Redesigning an antibody against a DUF7678 protein

The surface this antibody covers is a stretch of beta strands and their neighbouring loops, where aromatic side chains lie among acidic and basic ones. It belongs to a DUF7678 domain-containing protein from Bacillaceae, and the binder is an Fv, the paired variable domains of a heavy and a light chain.

The target sequence: MRKIKLNYFPNDSNWVGGTIEDLEFEAKVFDEPSKYGIYGGKVSKLSIDGIANYDRGWEFGEDEPFVKDVVEFLEDSTKRFGGGF

The starting antibody: VH: EVQLQQSGAELVKPGASVKISCKASGYTSTDGVMNWVKQSRGKSLEWIGYIRPRLGKTNYNQRFKGKATLTVDKSSSTAYIQLNSLTSEDSAVYYCARTEIPRFNVMEYWGQGTSVTVSS VL: DIVMTQTTSSLSASLGDRVTISCRASQDVEGDLNWYQQKPDGTVKLLLYYASNLESGVPSRFSGSGSGTDYSLTISNLEPEDIATYYCQQTDSSSLTFGGGTKLEIK

This is the structural model for those sequences.
């Protein structure tokens, strides 16, 4: 199981930041699926330091295993919001 | 409460270099990002780049690579921009602007601006 | 780069008026749009972030709206201190860009 931690997830922004196995990531995440979302989901932008970048299409790293883990983590609202409101 | 104090105006000759400082105080987060913005007389604001203080990571507007160098001295809470090989096109007011994480790239606090005049 | 267009470069209005300043992005910025005020003395401050969130200390007569490529700033009940140039800015791209500015004058 890969270790994922959110470092910031403000209430007034769709941008979040965190780490996966000591690599930093930044993502733009909505409460509902975005028309630009990865796999039709809620994550419209994703950058994982040096290994993946999605900005309305993959620039690189689509098949990296960390991508799936981060996207699944961000799609799960209980983990993204620290277990609720 | 965050305040950004920039160094004074510069009058320089073509071909010279100049280094502008921006000292930050009153901030509550050490993760803030310092942006630099150029404004030529009568023109719009133009983003130069930013520096993230923790590892000194930078992101530059491609148009300013080779012209501008961004650095930070964490012990004095001071950010710097160095402008090289100055020409009359570099004459402008230069602003520093701080983003408090987690409001990505929102320039919440601005310095007073530093005028640079390059005279032939 | 995402081009930000403010088609109105200068606007003249009377005290007490309501004005709307427009900003268009060359592509969808998904609400990552900020507004700044620059006073005649050069002082710049943030007014609104993420299209419609009012920055602390900014009067409520300022409001923002829009989505996709089209955004606007509305100033109600104009006051003398509103003489300034207003800039939009997108932060959707890692290469940040500003609009050309709209200079507001009060006649």
């Amino acid at each position: 199981m890969r270790k994922i931690k959110l470092n910031y997830f403000p209430n007034d922004s769709n941008w979040v930041g965190g780490t996966i196995e000591d690599l930093e990531f930044e993502a733009k995440v909505f409460d509902e699926p975005s028309k630009y979302g990865i796999y039709g989901g809620k994550v419209s932008k994703l950058s994982i330091d040096g290994i993946a970048n999605y900005d309305r299409g993959w620039e690189f790293g689509e098949d990296e295993p960390f991508v799936k883990d981060v996207v699944e983590f961000l799609e799960d609202s209980t983990k993204r919001f620290g277990g609720g409101f | 409460e965050v305040q950004l104090q920039q160094s004074g105006a510069e009058l320089v000759k073509p071909g010279a270099s100049v280094k502008i400082s921006c000292k930050a105080s009153g901030y509550t987060s050490t993760d803030g990002v310092m942006n630099w913005v150029k404004q030529s007389r009568g023109k719009s604001l133009e983003w130069i780049g930013y520096i993230r203080p923790r590892l000194g990571k930078t992101n530059y507007n491609q148009r300013f690579k080779g012209k501008a160098t961004l650095t930070v001295d964490k012990s004095s809470s001071t950010a710097y921009i160095q402008l090289n090989s100055l020409t009359s096109e570099d004459s402008a007011v230069y602003y520093c602007a701080r983003t408090e994480i987690p409001r990505f790239n929102v320039m919440e606090y601005w310095g007073q601006g530093t005028s640079v005049t390059v005279s032939s | 780069d995402i081009v930000m267009t403010q088609t109105t470069s200068s606007l003249s209005a009377s005290l007490g008026d309501r004005v709307t300043i427009s900003c268009r992005a060359s592509q969808d910025v998904e609400g990552d749009l900020n507004w700044y005020q620059q006073k005649p003395d050069g002082t710049v401050k943030l007014l609104l972030y993420y299209a419609s969130n009012l920055e602390s200390g900014v009067p409520s007569r300022f409001s923002g709206s829009g989505s996709g490529t089209d955004y606007s700033l509305t100033i109600s009940n104009l006051e003398p201190e509103d003489i300034a140039t207003y800039y939009c800015q997108q932060t959707d791209s890692s290469s940040l860009t500003f609009g050309g500015g709209t200079k507001l004058e009060i006649k």

All structures and effects here are computed, by comparing predicted interfaces, and none is measured. Numbering runs sequentially along each chain and follows no antibody scheme. Each trial makes replacements in the parent sequence, the best design so far, and is compared with it.

What happens with light p.Glu30Tyr/p.Tyr50Glu? Result: a large predicted loss. In the parent, light Glu30 in CDR-L1 forms salt bridges with target Lys28 and Arg56, hydrogen bonds to Ser34 and Ser44, and lies against Phe30 and Tyr36. Light Tyr50 in CDR-L2 rests on target Asp12 and Ser13. The variant has no reliable docking arrangement. Removing an acid from a basic site and adding one near Asp12 could both hurt, but their effects cannot be separated.

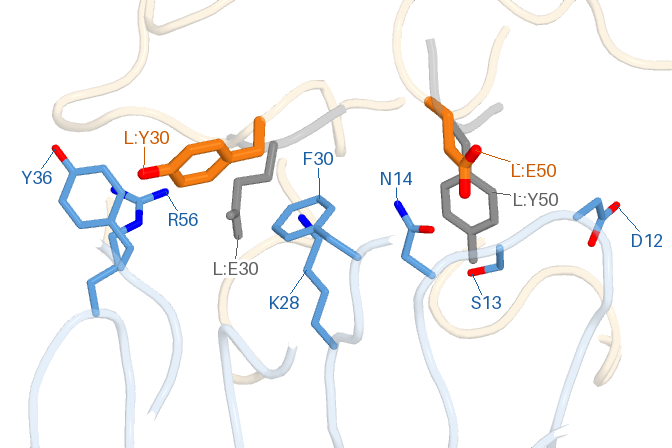
Light p.Glu30Tyr/p.Tyr50Glu near target Asp12, Ser13, Lys28 and Tyr36, with old side chains gray, new ones orange and target residues blue. The close-ups each come from a single predicted structure, whose polar contacts are dashed; some don't hold up in repeat predictions, and the text doesn't count them.

How does heavy p.Phe104Leu fare? Result: the calculation is essentially indifferent, and the parent stays. Heavy Phe104 in CDR-H3 touches target Tyr8, Trp15 and Glu26, while leucine reaches only Tyr8. The ring's extra contacts apparently add little.

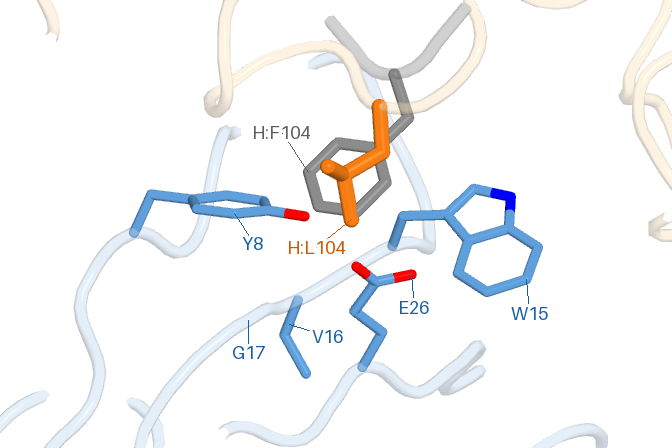
Heavy p.Phe104Leu beside target Tyr8, Trp15 and Glu26.

What about heavy p.Pro102Arg with light p.Tyr50His? Result: the pair underperforms in silico. Heavy Pro102 in CDR-H3 sits against target Tyr8 and Pro10, and light Tyr50 hydrogen bonds to Ser13. The model cannot place the variant with confidence. Losing proline's rigidity or tyrosine's reach might be responsible.

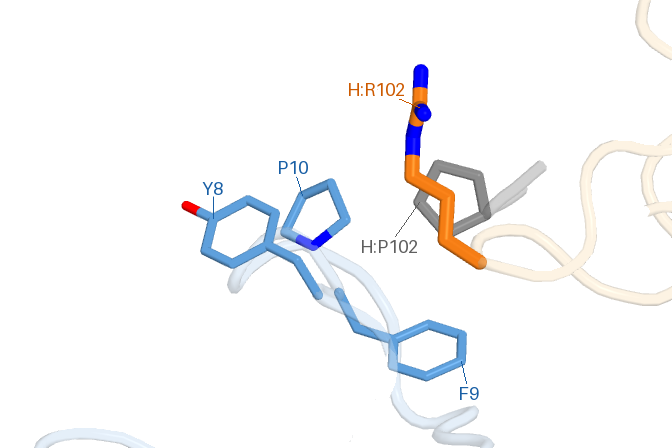
Heavy p.Pro102Arg near target Tyr8, Phe9 and Pro10.

What does heavy p.Arg103Thr/p.Phe104Arg do? Result: it is favored by the calculation and becomes the parent sequence. Heavy Arg103 only grazes target Asp12, whereas threonine settles against Tyr8 and Val16. The new Arg104 has no lasting contact, and heavy Asp31 gains a hydrogen bond to Tyr8. Heavy Pro102 leaves Pro10, and light Glu30 loses its salt bridge to Arg56. A compact residue at 103 plausibly fits the strand surface better, though the replacements are not tested separately.

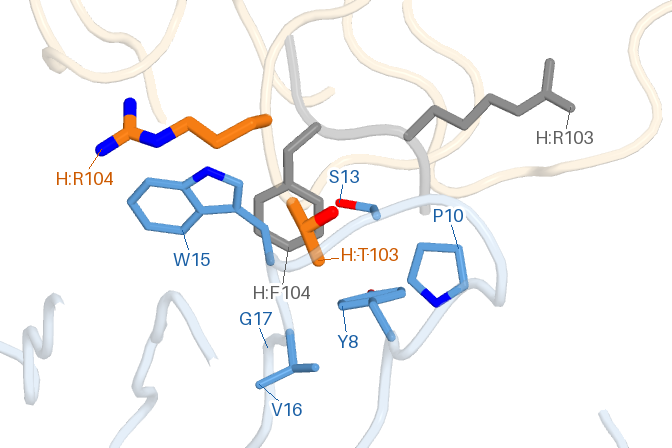
Heavy p.Arg103Thr/p.Phe104Arg near target Tyr8, Trp15 and Val16, with the old binder laid onto the new pose.

How is light p.Glu30Phe received? Result: it ranks worse. Phenylalanine keeps the backbone hydrogen bond to target Lys28 and still touches Phe30, but cannot form the salt bridge or the bonds to Ser34 and Ser44. The antibody shifts, and light Asp28 loses its hold on Tyr36 and Arg56. Despite its aromatic residues, this site seems to call for a carboxylate.

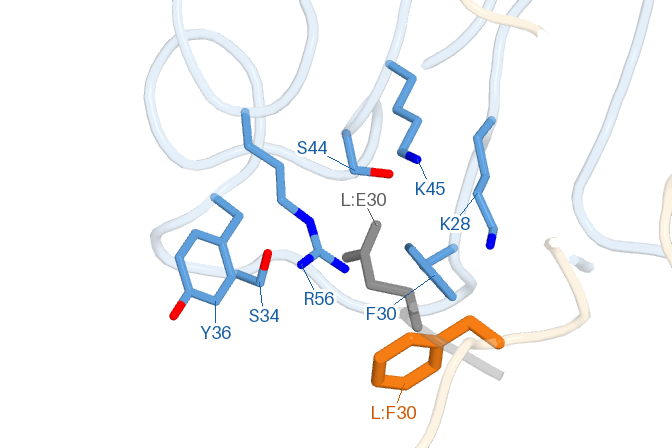
Light p.Glu30Phe among target Lys28, Phe30, Ser34, Tyr36 and Ser44.

What follows from heavy p.Lys57Ile/p.Thr99Gly? Result: the pair is strongly disfavored by the calculation. Heavy Lys57 in CDR-H2 pairs with target Asp49, while heavy Thr99 in CDR-H3 makes no steady contact. No dependable pose emerges. Isoleucine removes a charge pair and glycine may loosen the loop, so either could contribute.

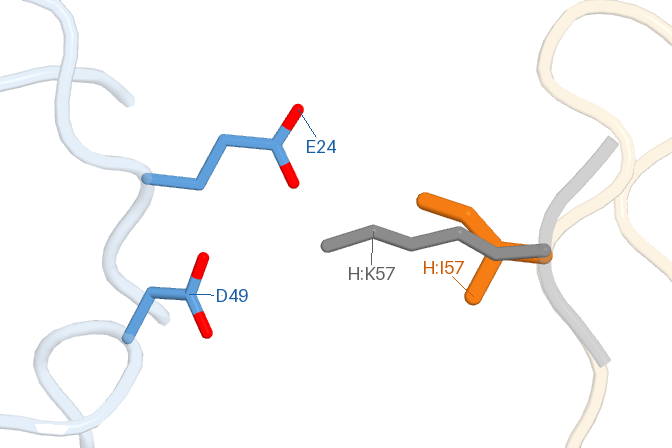
Heavy p.Lys57Ile near target Glu24 and Asp49, with the variant laid onto the parent's pose.

And light p.Glu30Gly? Result: it ranks far worse, and the complex can no longer be modelled confidently. Glycine offers neither charge nor packing to target Lys28, Phe30 and Tyr36, and it makes the backbone more flexible. That may explain why the predicted cost exceeds that of phenylalanine, which retains some packing.

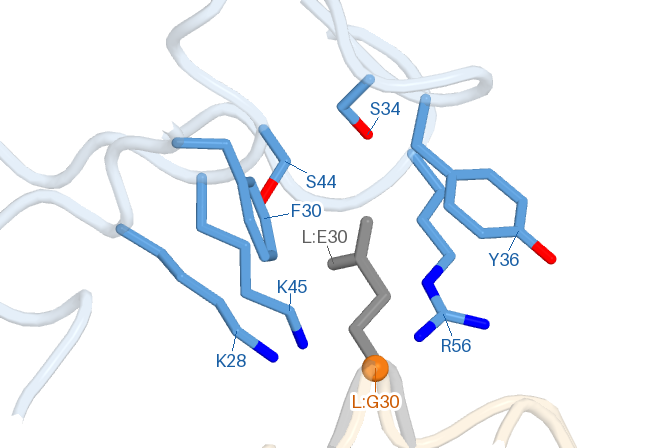
Light p.Glu30Gly near target Lys28, Phe30 and Tyr36, with the variant laid onto the parent's pose.

What comes of heavy p.Arg104Met with light p.Leu96Trp? Result: a predicted gain, and both are carried forward. Where arginine finds no steady partner, methionine lies against target Pro10, a reasonable match of nonpolar groups. Light Asn53 also comes to touch Asp12. Light position 96 in CDR-L3 has no stable target contact with either residue, so any effect there is probably indirect. Neither replacement can take the credit alone.

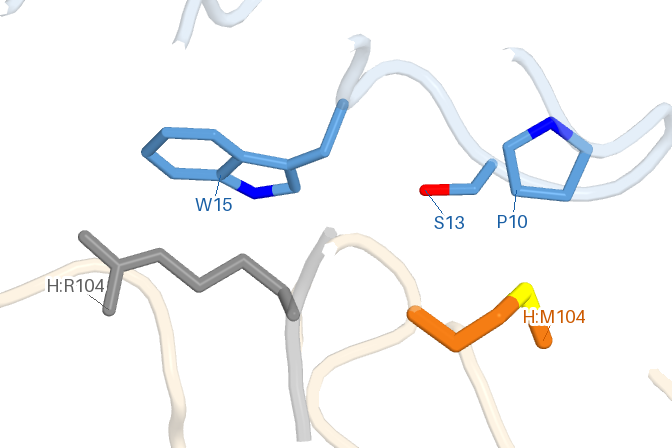
Heavy p.Arg104Met beside target Pro10, Ser13 and Trp15.

What does heavy p.Lys57Ile do by itself? Result: it is predicted to destabilize the complex. The salt bridge to target Asp49 disappears with nothing in its place, and light Asp32 stops packing on Trp15. The positive charge appears useful. The earlier, larger loss may also have involved heavy Gly99, although the parent has since changed.

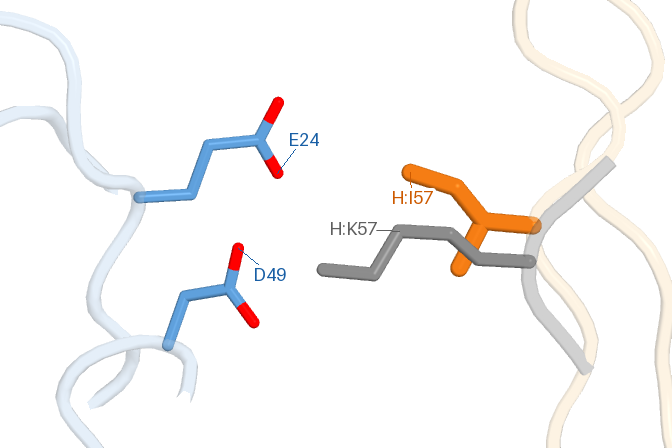
Heavy p.Lys57Ile opposite target Glu24 and Asp49.

How does light p.Asp92Asn compare? Result: it underperforms in silico. Light Asp92 in CDR-L3 forms salt bridges with target Lys28, Lys45 and Arg56. Asparagine has nearly the same shape but no charge, and manages only hydrogen bonds to Lys45. Light Val29 and Glu30 lose hydrogen bonds too. So conservative a replacement points to charge as the requirement.

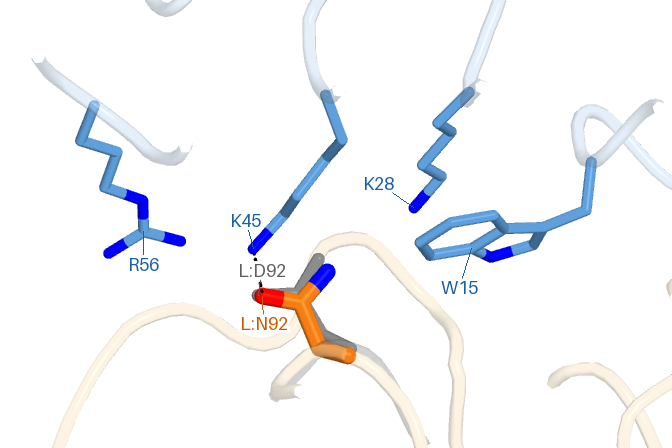
Light p.Asp92Asn among target Lys28, Lys45 and Arg56.

What is the effect of heavy p.Arg52Tyr? Result: a large predicted loss. In the parent, heavy Arg52 in CDR-H2 bridges to target Glu24 and Glu26. With tyrosine, the model finds no convincing placement. A neutral, rigid ring presumably cannot stand in for a long cation reaching toward these acids.

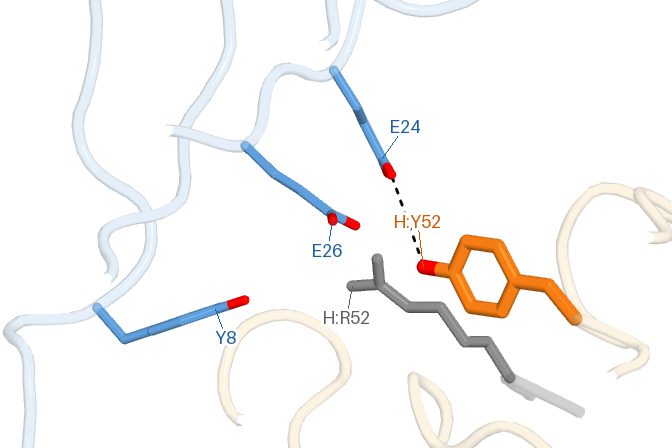
Heavy p.Arg52Tyr near target Tyr8, Glu24 and Glu26.

Where does light p.Val29Gly land? Result: it ranks about level, and the parent is kept. This CDR-L1 position hydrogen bonds to target Lys28 through its backbone, which glycine can do as well. Light Asn53 loses its contact with Asp12 at little apparent cost.

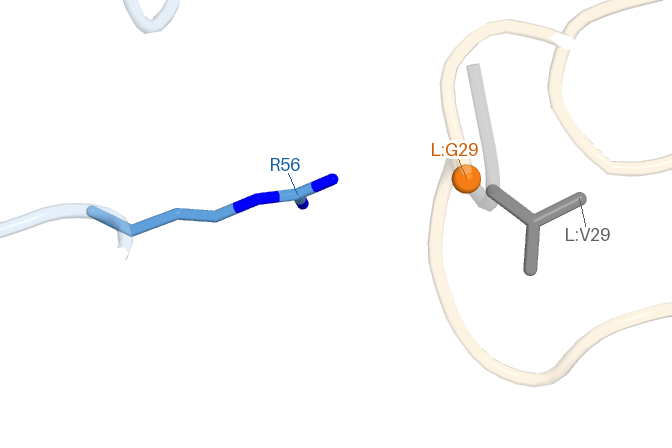
Light p.Val29Gly near target Arg56.

What about heavy p.Thr103Val with light p.Gln27Trp? Result: no appreciable predicted change, so neither is retained. Heavy Thr103 touches target Tyr8, Trp15 and Val16, and the similarly shaped valine touches Pro10, Trp15, Val16 and Glu26. In CDR-L1, tryptophan lies against target Arg56, which glutamine only brushes. Added contact need not improve a design, though opposing effects could be cancelling here.

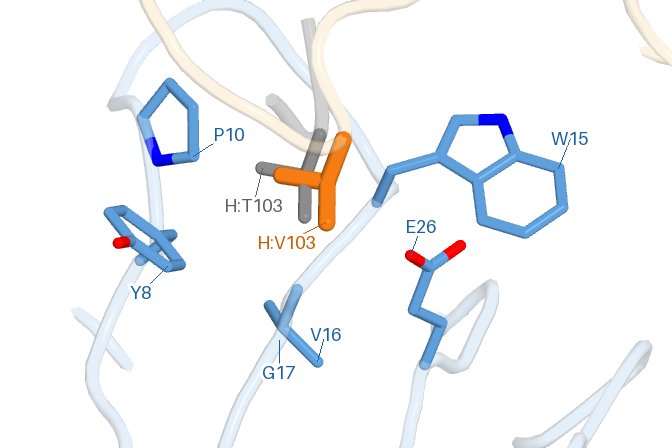
Heavy p.Thr103Val near target Pro10, Trp15, Val16 and Glu26.

How does light p.Asp28Leu/p.Tyr49Phe turn out? Result: it is heavily disfavored by the calculation. Leucine at light 28 still packs on target Tyr36 and keeps the backbone bond to Arg56, but loses aspartate's hydrogen bond to Tyr36. Phenylalanine at light 49, a framework position, stays against Asp12 without tyrosine's hydrogen bond. Light Glu30 regains Arg56 while giving up Ser34 and Tyr36. A disturbed CDR-L1 network is a plausible cause, though both replacements remove a polar group.

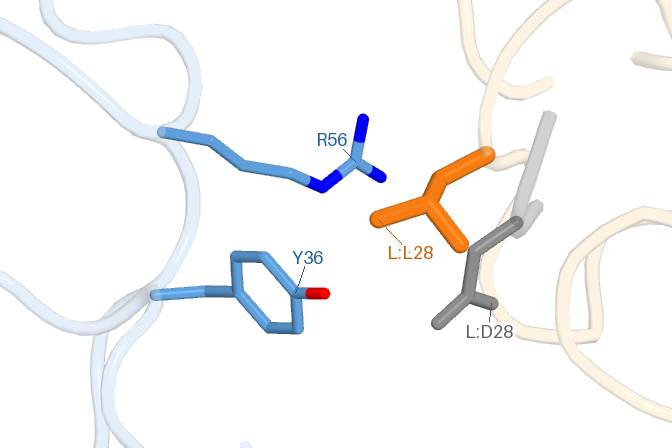
Light p.Asp28Leu beside target Tyr36 and Arg56.

What happens with light p.Tyr49Lys? Result: it is predicted to stabilize the complex and becomes the parent sequence. Tyrosine's contacts with target Asp12 vanish, and lysine makes no persistent ones. Instead, light Asn53 hydrogen bonds to Asp12, and heavy Thr103 gains a backbone bond to Ser13 and packing on Glu26. Thr103 leaves Tyr8, and light Asp32 no longer packs on Trp15. The benefit may come from this rearrangement or from longer-range attraction to Asp12. Since the tyrosine bond looks dispensable, light Leu28 becomes the likelier cause of the preceding loss.

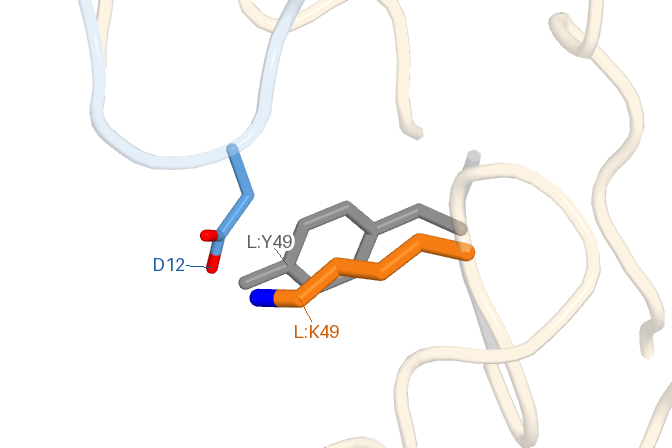
Light p.Tyr49Lys near target Asp12.

The best design overall carries heavy p.Arg103Thr/p.Phe104Met and light p.Tyr49Lys/p.Leu96Trp. It ranks far better than the start, with a confidently predicted interface.

Its sequence: VH: EVQLQQSGAELVKPGASVKISCKASGYTSTDGVMNWVKQSRGKSLEWIGYIRPRLGKTNYNQRFKGKATLTVDKSSSTAYIQLNSLTSEDSAVYYCARTEIPTMNVMEYWGQGTSVTVSS VL: DIVMTQTTSSLSASLGDRVTISCRASQDVEGDLNWYQQKPDGTVKLLLKYASNLESGVPSRFSGSGSGTDYSLTISNLEPEDIATYYCQQTDSSSWTFGGGTKLEIK

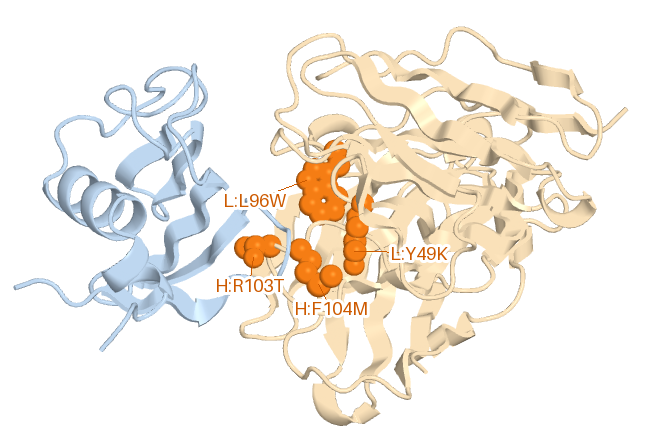
The whole final complex, with the target pale blue, the binder pale orange and side chains that differ from the start as orange spheres.

For this target, the predictions favor matching charges on both chains. Light Glu30 and Asp92 should stay acidic to meet the basic patch of target Lys28, Lys45 and Arg56, and light Asp28 is probably best kept beside Lys35 and Tyr36. Heavy Arg52 and Lys57 should stay basic, facing target Glu24 and Asp49.

In CDR-H3, the favored design lays heavy Ile101 and Pro102 on target Tyr8, a small branched residue at 103 on Trp15 and Val16, and methionine at 104 on Pro10. Near target Asp12, lysine is preferred to tyrosine at light 49, while light Tyr50 is worth keeping on weaker evidence, as it is never replaced alone. Light 29 tolerates glycine, and heavy 104 needs no ring. What the calculations most consistently disfavor is trading a well-paired charge for a neutral residue, whether bulky, tiny or nearly identical in shape.